# Binder substitutions at a sheet-and-loop site of S-adenosylmethionine decarboxylase

A site built from strands and loops poses a mixed chemical problem: a binder must cover nonpolar side chains while compensating nearby polar groups for the water it displaces. Here the site lay on the S-adenosylmethionine decarboxylase proenzyme from the Parcubacteria group, and the binder was a 72-residue helical miniprotein.

Target sequence: MKNETTEESGTCTFGVHFTLDGYGGNPEKLNDPDLMSRILNELPEKLGMEKLTEPIVKYAEPRNIKDGGGYSGFVMIAESHISIHCFPKKKFVSIDAYTCKDEMDTETIEKYFRGAYDLQETEVQFFKRGLKFPKEDLA

Starting binder: GYSDIDEAFLQAFKRQARPYFERSTGGEIELALAHFRDMAQELADFGLHPRAVQLMLRATEEYAAEARRRNS

Backbone model:
């Protein structure tokens, strides 16, 4: 494992945001809170990140809204956090991962989730934040 | 009520946020503020106790103020 941070530049304050939207997933797996908890416990290690908390896994059951409901999960890591939102009746999952590292192994993460939820199609986005932030005060 | 889970997340939030702000200079401080405010809001949406979320936001403001003083 190699984490390359430069002490002279200080911090990765701008961060990277990875999103994955997965379609056509297995409803039984998407409705499995134990699977979600295992993913949130295992994924930080695959990203080379220290897990800081146990995951929270919570079922959202709308009383008067027809949105389908589903489990959502959250875990904190040393440099940010990871969240998962499953919608089994829609065969859909939404995943967000934030990190202050410059890079994230997005191919590994995508393959991991495709296998975990039997996803038929994925949409992946990868954003670097604050790229135009001025190094000098302008006022 | 406020639980051990709420406290664990508060402490993890502070552990993550404090060194981030300690290393931030200039406008990086404002970006760090936005980042941690967004995270606290996401935790509120997950149902973390409002007291824990409030303490996270307070800590974020305090760390930002400390960082601004170091860079003034």
């Amino acid at each position: 494992m190699k984490n390359e941070t430069t002490e002279e530049s200080g911090t990765c304050t701008f961060g990277v945001h990875f999103t994955l939207d997965g379609y056509g997933g297995n409803p039984e797996k998407l409705n499995d809170p134990d699977l979600m908890s295992r993913i949130l416990n295992e994924l930080p290690e695959k990203l080379g990140m220290e897990k800081l908390t146990e995951p929270i896994v919570k079922y959202a059951e709308p009383r008067n809204i027809k949105d389908g409901g589903g489990y959502s999960g959250f875990v904190m890591i040393a440099e940010s956090h990871i969240s998962i939102h499953c919608f089994p009746k829609k065969k859909f999952v939404s995943i967000d991962a934030y990190t202050c590292k410059d890079e994230m192994d997005t191919e590994t993460i995508e393959k991991y989730f495709r296998g975990a939820y039997d996803l038929q199609e994925t949409e992946v986005q990868f954003f670097k934040r604050g790229l135009k932030f001025p190094k000098e005060d302008l006022a | 009520g406020y639980s051990d889970i709420d406290e664990a997340f508060l402490q993890a939030f502070k552990r993550q946020a404090r060194p981030y702000f300690e290393r931030s200079t200039g406008g990086e401080i404002e970006l760090a503020l936005a980042h941690f405010r967004d995270m606290a809001q996401e935790l509120a949406d997950f149902g973390l106790h409002p007291r824990a979320v409030q303490l996270m936001l307070r800590a974020t403001e305090e760390y930002a103020a400390e960082a601004r003083r170091r860079n003034s």

All structures and outcomes came from computation, not experiment. Each variant was made by substitution in the incumbent, the best binder so far, and compared with it.

## Helix 2 and the target's strands

In a word, the prediction for R15M+E42P was worse. No reliable complex was modelled. Binder Arg15 had formed a salt bridge with target Glu50, and binder Glu42 had hydrogen-bonded to target His81 and Ser83. Neither replacement could make those bonds, and proline may also have distorted helix 2.

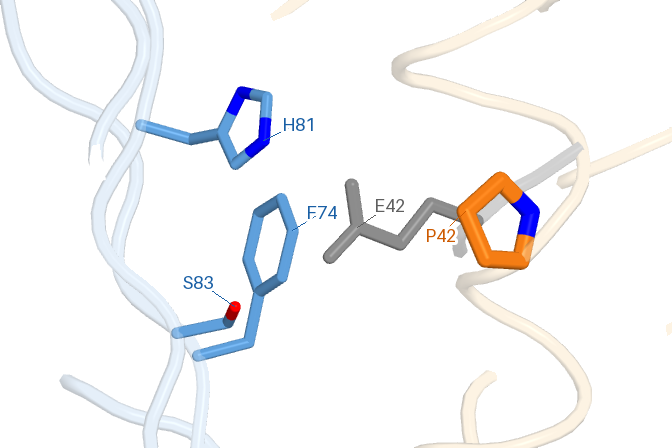
E42P near target Phe74, His81 and Ser83, with the old side chain gray, the new one orange and target residues blue. These views use one predicted model apiece and draw its polar contacts as dashes; the text follows the consensus of the predictions, so the two can differ.

The sequence containing F46M was predicted to bind more tightly and became the incumbent. Binder Met46 still lay against target Ser72, Gly73 and Phe74, but exchanged target His85 for Ile56. A flexible nonpolar chain probably followed the strand surface better than a rigid ring.

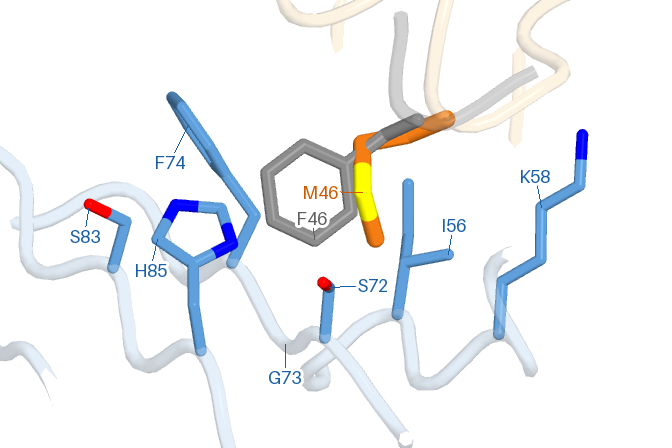
F46M among target Ile56, Ser72, Gly73, Phe74 and His85.

With M46R engineered in, the binder was expected to be a far looser partner. Its position on the target became uncertain. Arginine is also long and flexible, but its charge likely suited neither nonpolar target Ile56 and Phe74 nor the nearby target Lys58.

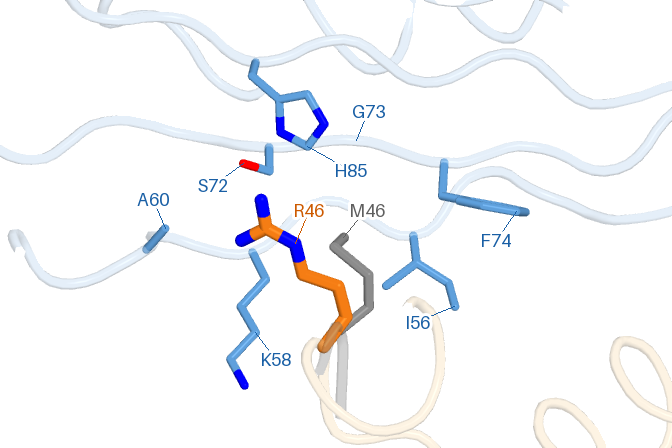
M46R superimposed on the earlier pose, near target Ile56, Lys58 and Phe74.

All told, the F13Q+L31R+E42I variant was predicted to bind far more weakly. It yielded no dependable binding geometry. Binder Leu31 had rested on target Phe14 and Phe133, and binder Glu42 on target Phe74, while binder Phe13 had only grazed target Met76. The loss could not be assigned to any one substitution.

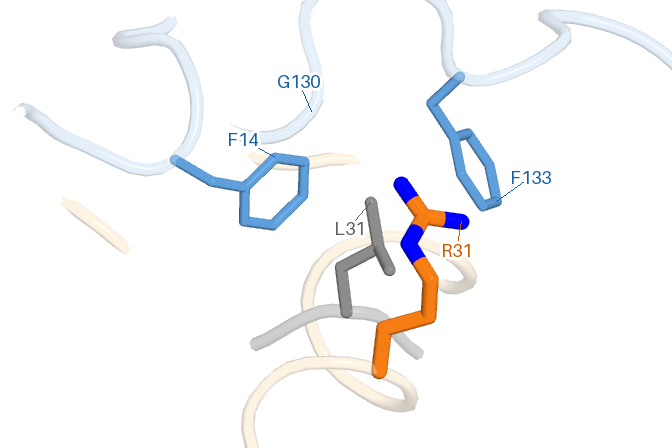
L31R overlaid on the earlier pose, beside target Phe14, Gly130 and Phe133.

## Both helices along the strands and adjoining loops

The computed effect of Q16V+Y20R on target engagement was a large improvement, and both were carried forward. Binder Val16 packed against target Met76 and Ala78, giving up glutamine's hydrogen bonds to the backbone of target Ile77 and Ser80. Binder Arg20 bonded to the target backbone at Thr13 and Glu79, whereas tyrosine had done so at Phe14. Binder His35 and Met39 also gained contacts with target Ser80. Compact packing and a long hydrogen-bond donor may have complemented each other, but neither was tested alone.

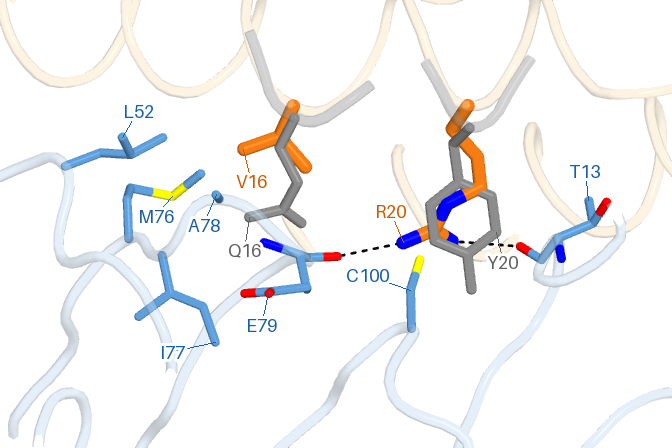
Q16V+Y20R with target Thr13, Met76, Ile77, Ala78 and Glu79.

Introduced into this binder, M46T was a major setback for predicted binding. The variant could not be placed reliably. Short, branched threonine probably could not span the surface from target Ile56 to Phe74 as methionine had, and it is less suited to a helix.

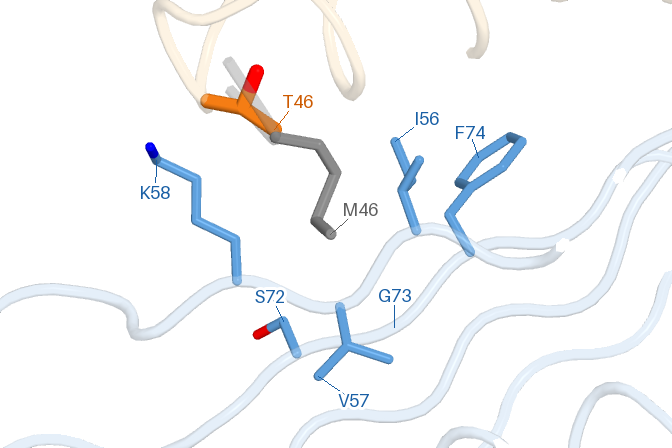
M46T laid onto the earlier pose, near target Ile56, Ser72 and Phe74.

The computed verdict on F9Y+H35Y was, in a word, neutral, so the incumbent stayed. Binder Tyr9 preserved the ring's packing and added hydrogen bonds to target Thr53 and the backbone of target Glu54, Ile56 and Phe74. Binder Tyr35 kept contact with target Ser80 and Tyr98 and reached target Phe14, which binder Glu28 ceased to touch. The new bonds may only have repaid the cost of removing water from a hydroxyl, or the substitutions may have offset each other.

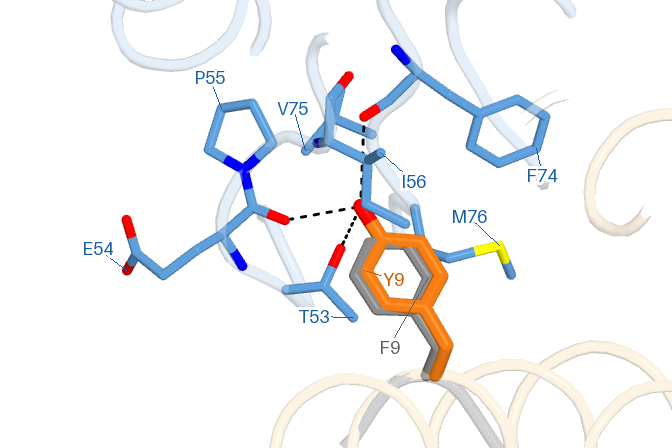
F9Y beside target Thr53, Glu54, Ile56, Phe74 and Met76.

The sequence containing A12G was modelled as binding far more loosely. Binder Ala12 had nestled against target Leu52 and Met76, which glycine scarcely reached. Binder Val16 also lost target Ala78, and binder Arg20 its bond to target Thr13. The methyl group apparently filled a small space and may have steadied helix 1.

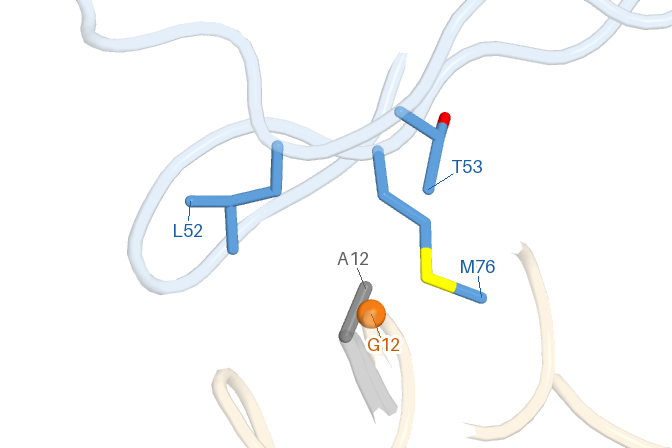
A12G facing target Leu52, Thr53 and Met76.

Engineering in F9Y+T25E+L31E gave a tighter predicted partner, which became the incumbent. Binder Tyr9 again added its hydrogen bonds, and binder Glu25 met target Lys135, where threonine had merely brushed target Phe133. Binder Glu31 traded leucine's packing against aromatic rings for a salt bridge with target Arg129 and a bond to the backbone of target Gly130. Since F9Y had appeared in a neutral pair, matching acids to this basic loop was a plausible, though unisolated, source of the gain.

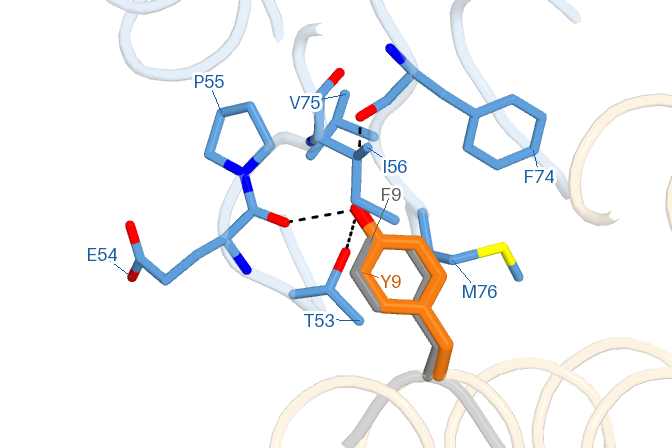
F9Y with target Thr53, Glu54, Ile56 and Phe74.

## The centre and rim of the interface

Overall, the L43F variant was computed to bind far more weakly. Binder Leu43 had touched target Phe74, and phenylalanine additionally reached target Met76 and His81. Other contacts appeared too, but binder Arg15, Glu28 and His35 lost interactions with target Leu52, Phe14 and Ser80, respectively. The larger ring probably shifted the seating of both helices.

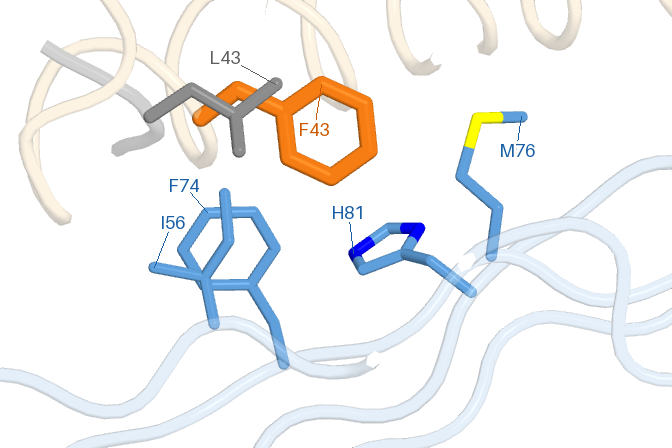
L43F among target Ile56, Phe74, Met76 and His81.

With E28L, predicted target engagement was comparable to that of the incumbent, which was retained. Binder Leu28 touched target Thr13 in place of target Phe14 and Phe133, suggesting that this rim position could exchange one modest contact surface for another.

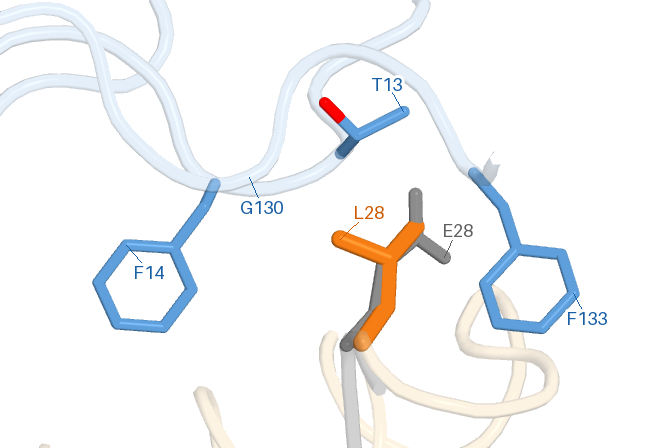
E28L near target Thr13, Phe14 and Phe133.

Introducing A8Y was a severe setback for modelled binding. Binder Ala8 had hardly met target Thr53, whereas tyrosine lay against it and bonded to the backbone of target Glu54. However, binder Tyr9 and Ala12 lost packing with target Thr53 and Leu52, respectively, and binder Arg15 lost its salt bridge. The added bulk seemingly displaced more valuable interactions.

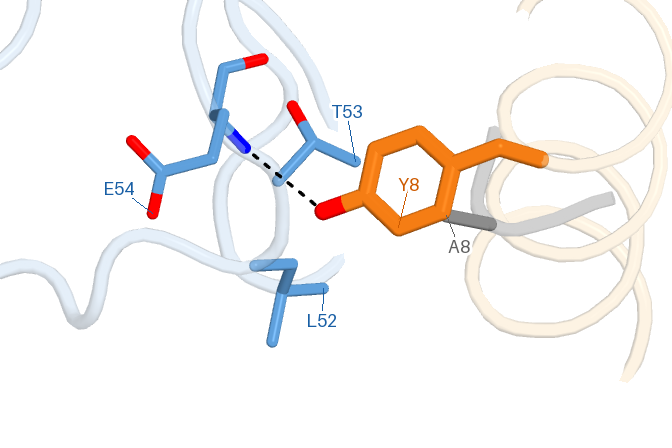
A8Y beside target Leu52, Thr53 and Glu54.

## Contacts across the two-helix face

Put briefly, the prediction for Y9F+V16N+A65E was much worse. Binder Phe9 lacked tyrosine's hydrogen bonds and its contact with target Met76. Binder Asn16 bonded to the target backbone at Ile77, Glu79 and Ser80 but left target Ala78, while binder position 65 made no consistent contact in either form. Binder Glu31 lost its salt bridge and binder His35 its bond to target Ser80, suggesting a disturbance that spread to helix 2.

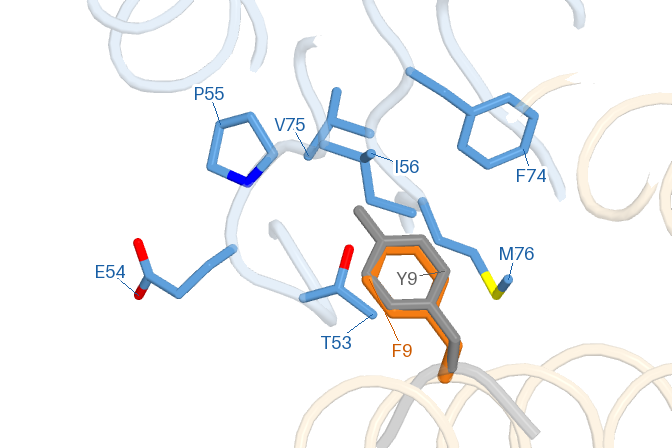
Y9F with target Thr53, Ile56, Phe74 and Met76.

The sequence containing F13I+E31I+E42P was expected to bind far more loosely. No trustworthy arrangement emerged. Isoleucine could not reproduce binder Glu31's salt bridge to target Arg129, nor proline binder Glu42's bond to target Ser83. Proline again risked bending the helix, and binder Phe13, although marginal at the interface, may have supported the fold. These effects were not separated.

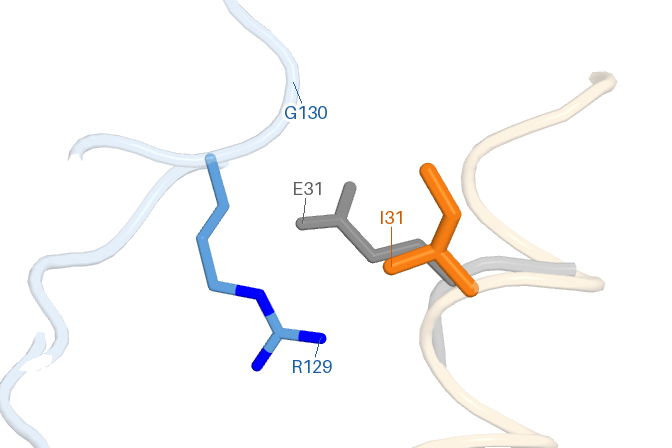
E31I superimposed on the earlier pose, beside target Arg129 and Gly130.

Once V16Q+E28Q+M46F was built in, the binder was a much looser partner in the prediction. Binder Gln16 recovered its bonds to the target backbone, but binder Gln28 made no lasting contact, and binder Phe46 missed target Val57 and Lys58, which methionine had reached. Binder His35 again lost its bond to target Ser80. Because position 28 had tolerated leucine, the two reversions were the likelier causes.

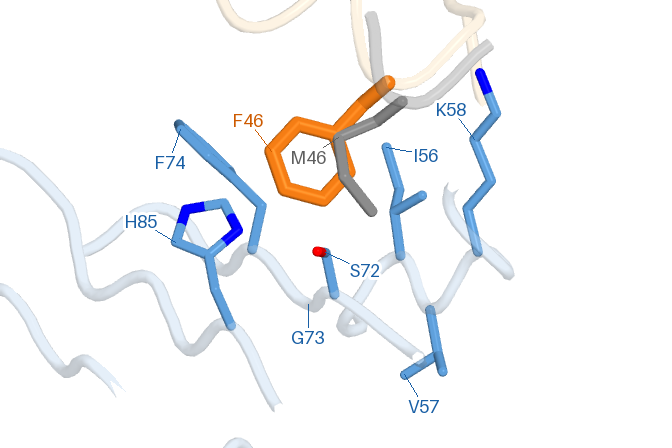
M46F among target Ile56, Val57, Lys58 and Phe74.

All told, the R23W+E28Y+H35Y variant had weaker predicted binding. Binder Trp23 reached target Phe133 and Leu138, where arginine had skimmed target Cys12 and Thr13. Binder Tyr28 exchanged target Phe14 and Phe133 for Gly130. Binder Tyr35 kept target Ser80 and Tyr98 but lost histidine's hydrogen bond and packing with target Arg129, which may have contributed to the decline.

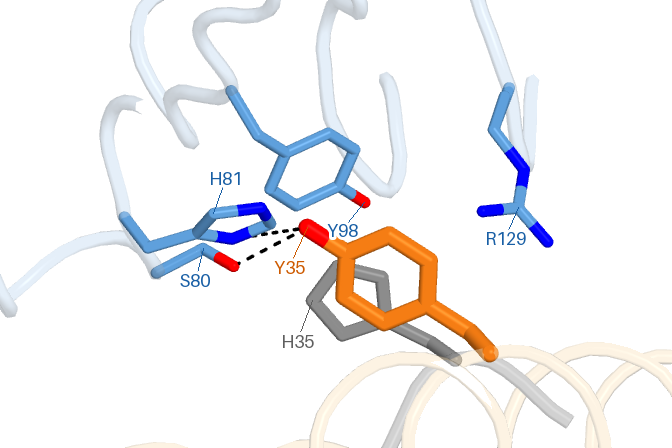
H35Y near target Ser80, His81, Tyr98 and Arg129.

## The whole interface

The best design carried F9Y+Q16V+Y20R+T25E+L31E+F46M. Its complex was modelled with confidence, and its predicted binding was far better than that of the starting binder.

Final binder: GYSDIDEAYLQAFKRVARPRFERSEGGEIEEALAHFRDMAQELADMGLHPRAVQLMLRATEEYAAEARRRNS

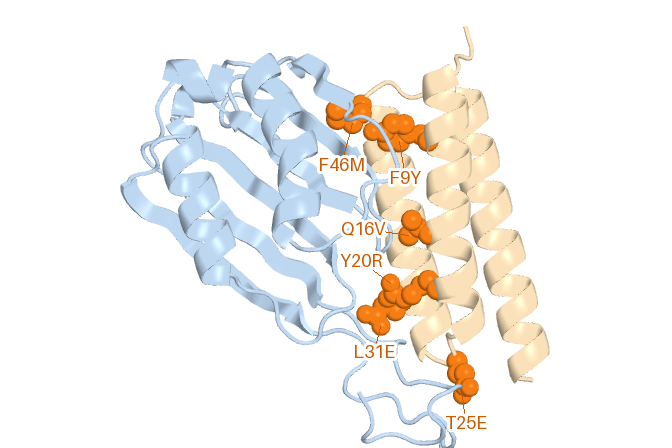
The final complex, with the target pale blue, the binder pale orange and side chains that differ from the start as orange spheres.

The predictions favored closely fitted nonpolar side chains over target Leu52, Ile56, Phe74 and Met76. On the binder, this meant flexible methionine at 46, leucine at 43, alanine at 12 and an aromatic ring at 9, alongside the unvaried Met39. Binder Val16 and Arg20 were favored as a pair, although Arg20 was not among the final contacts.

Around that core, the favored binder offered polar partners: Arg15 for target Glu50, His35 for target Ser80 and Arg129, Glu42 for target Ser83, and Glu25 and Glu31 for the target's basic loop. Support for these came from modelled contacts and combined substitutions.

The predictions argued against bulk at binder positions 8 and 43, glycine at 12, and arginine or threonine at 46. Every combination that replaced binder Glu42 also fared worse. Extra contacts were no advantage when they came at the cost of the existing fit across the helices.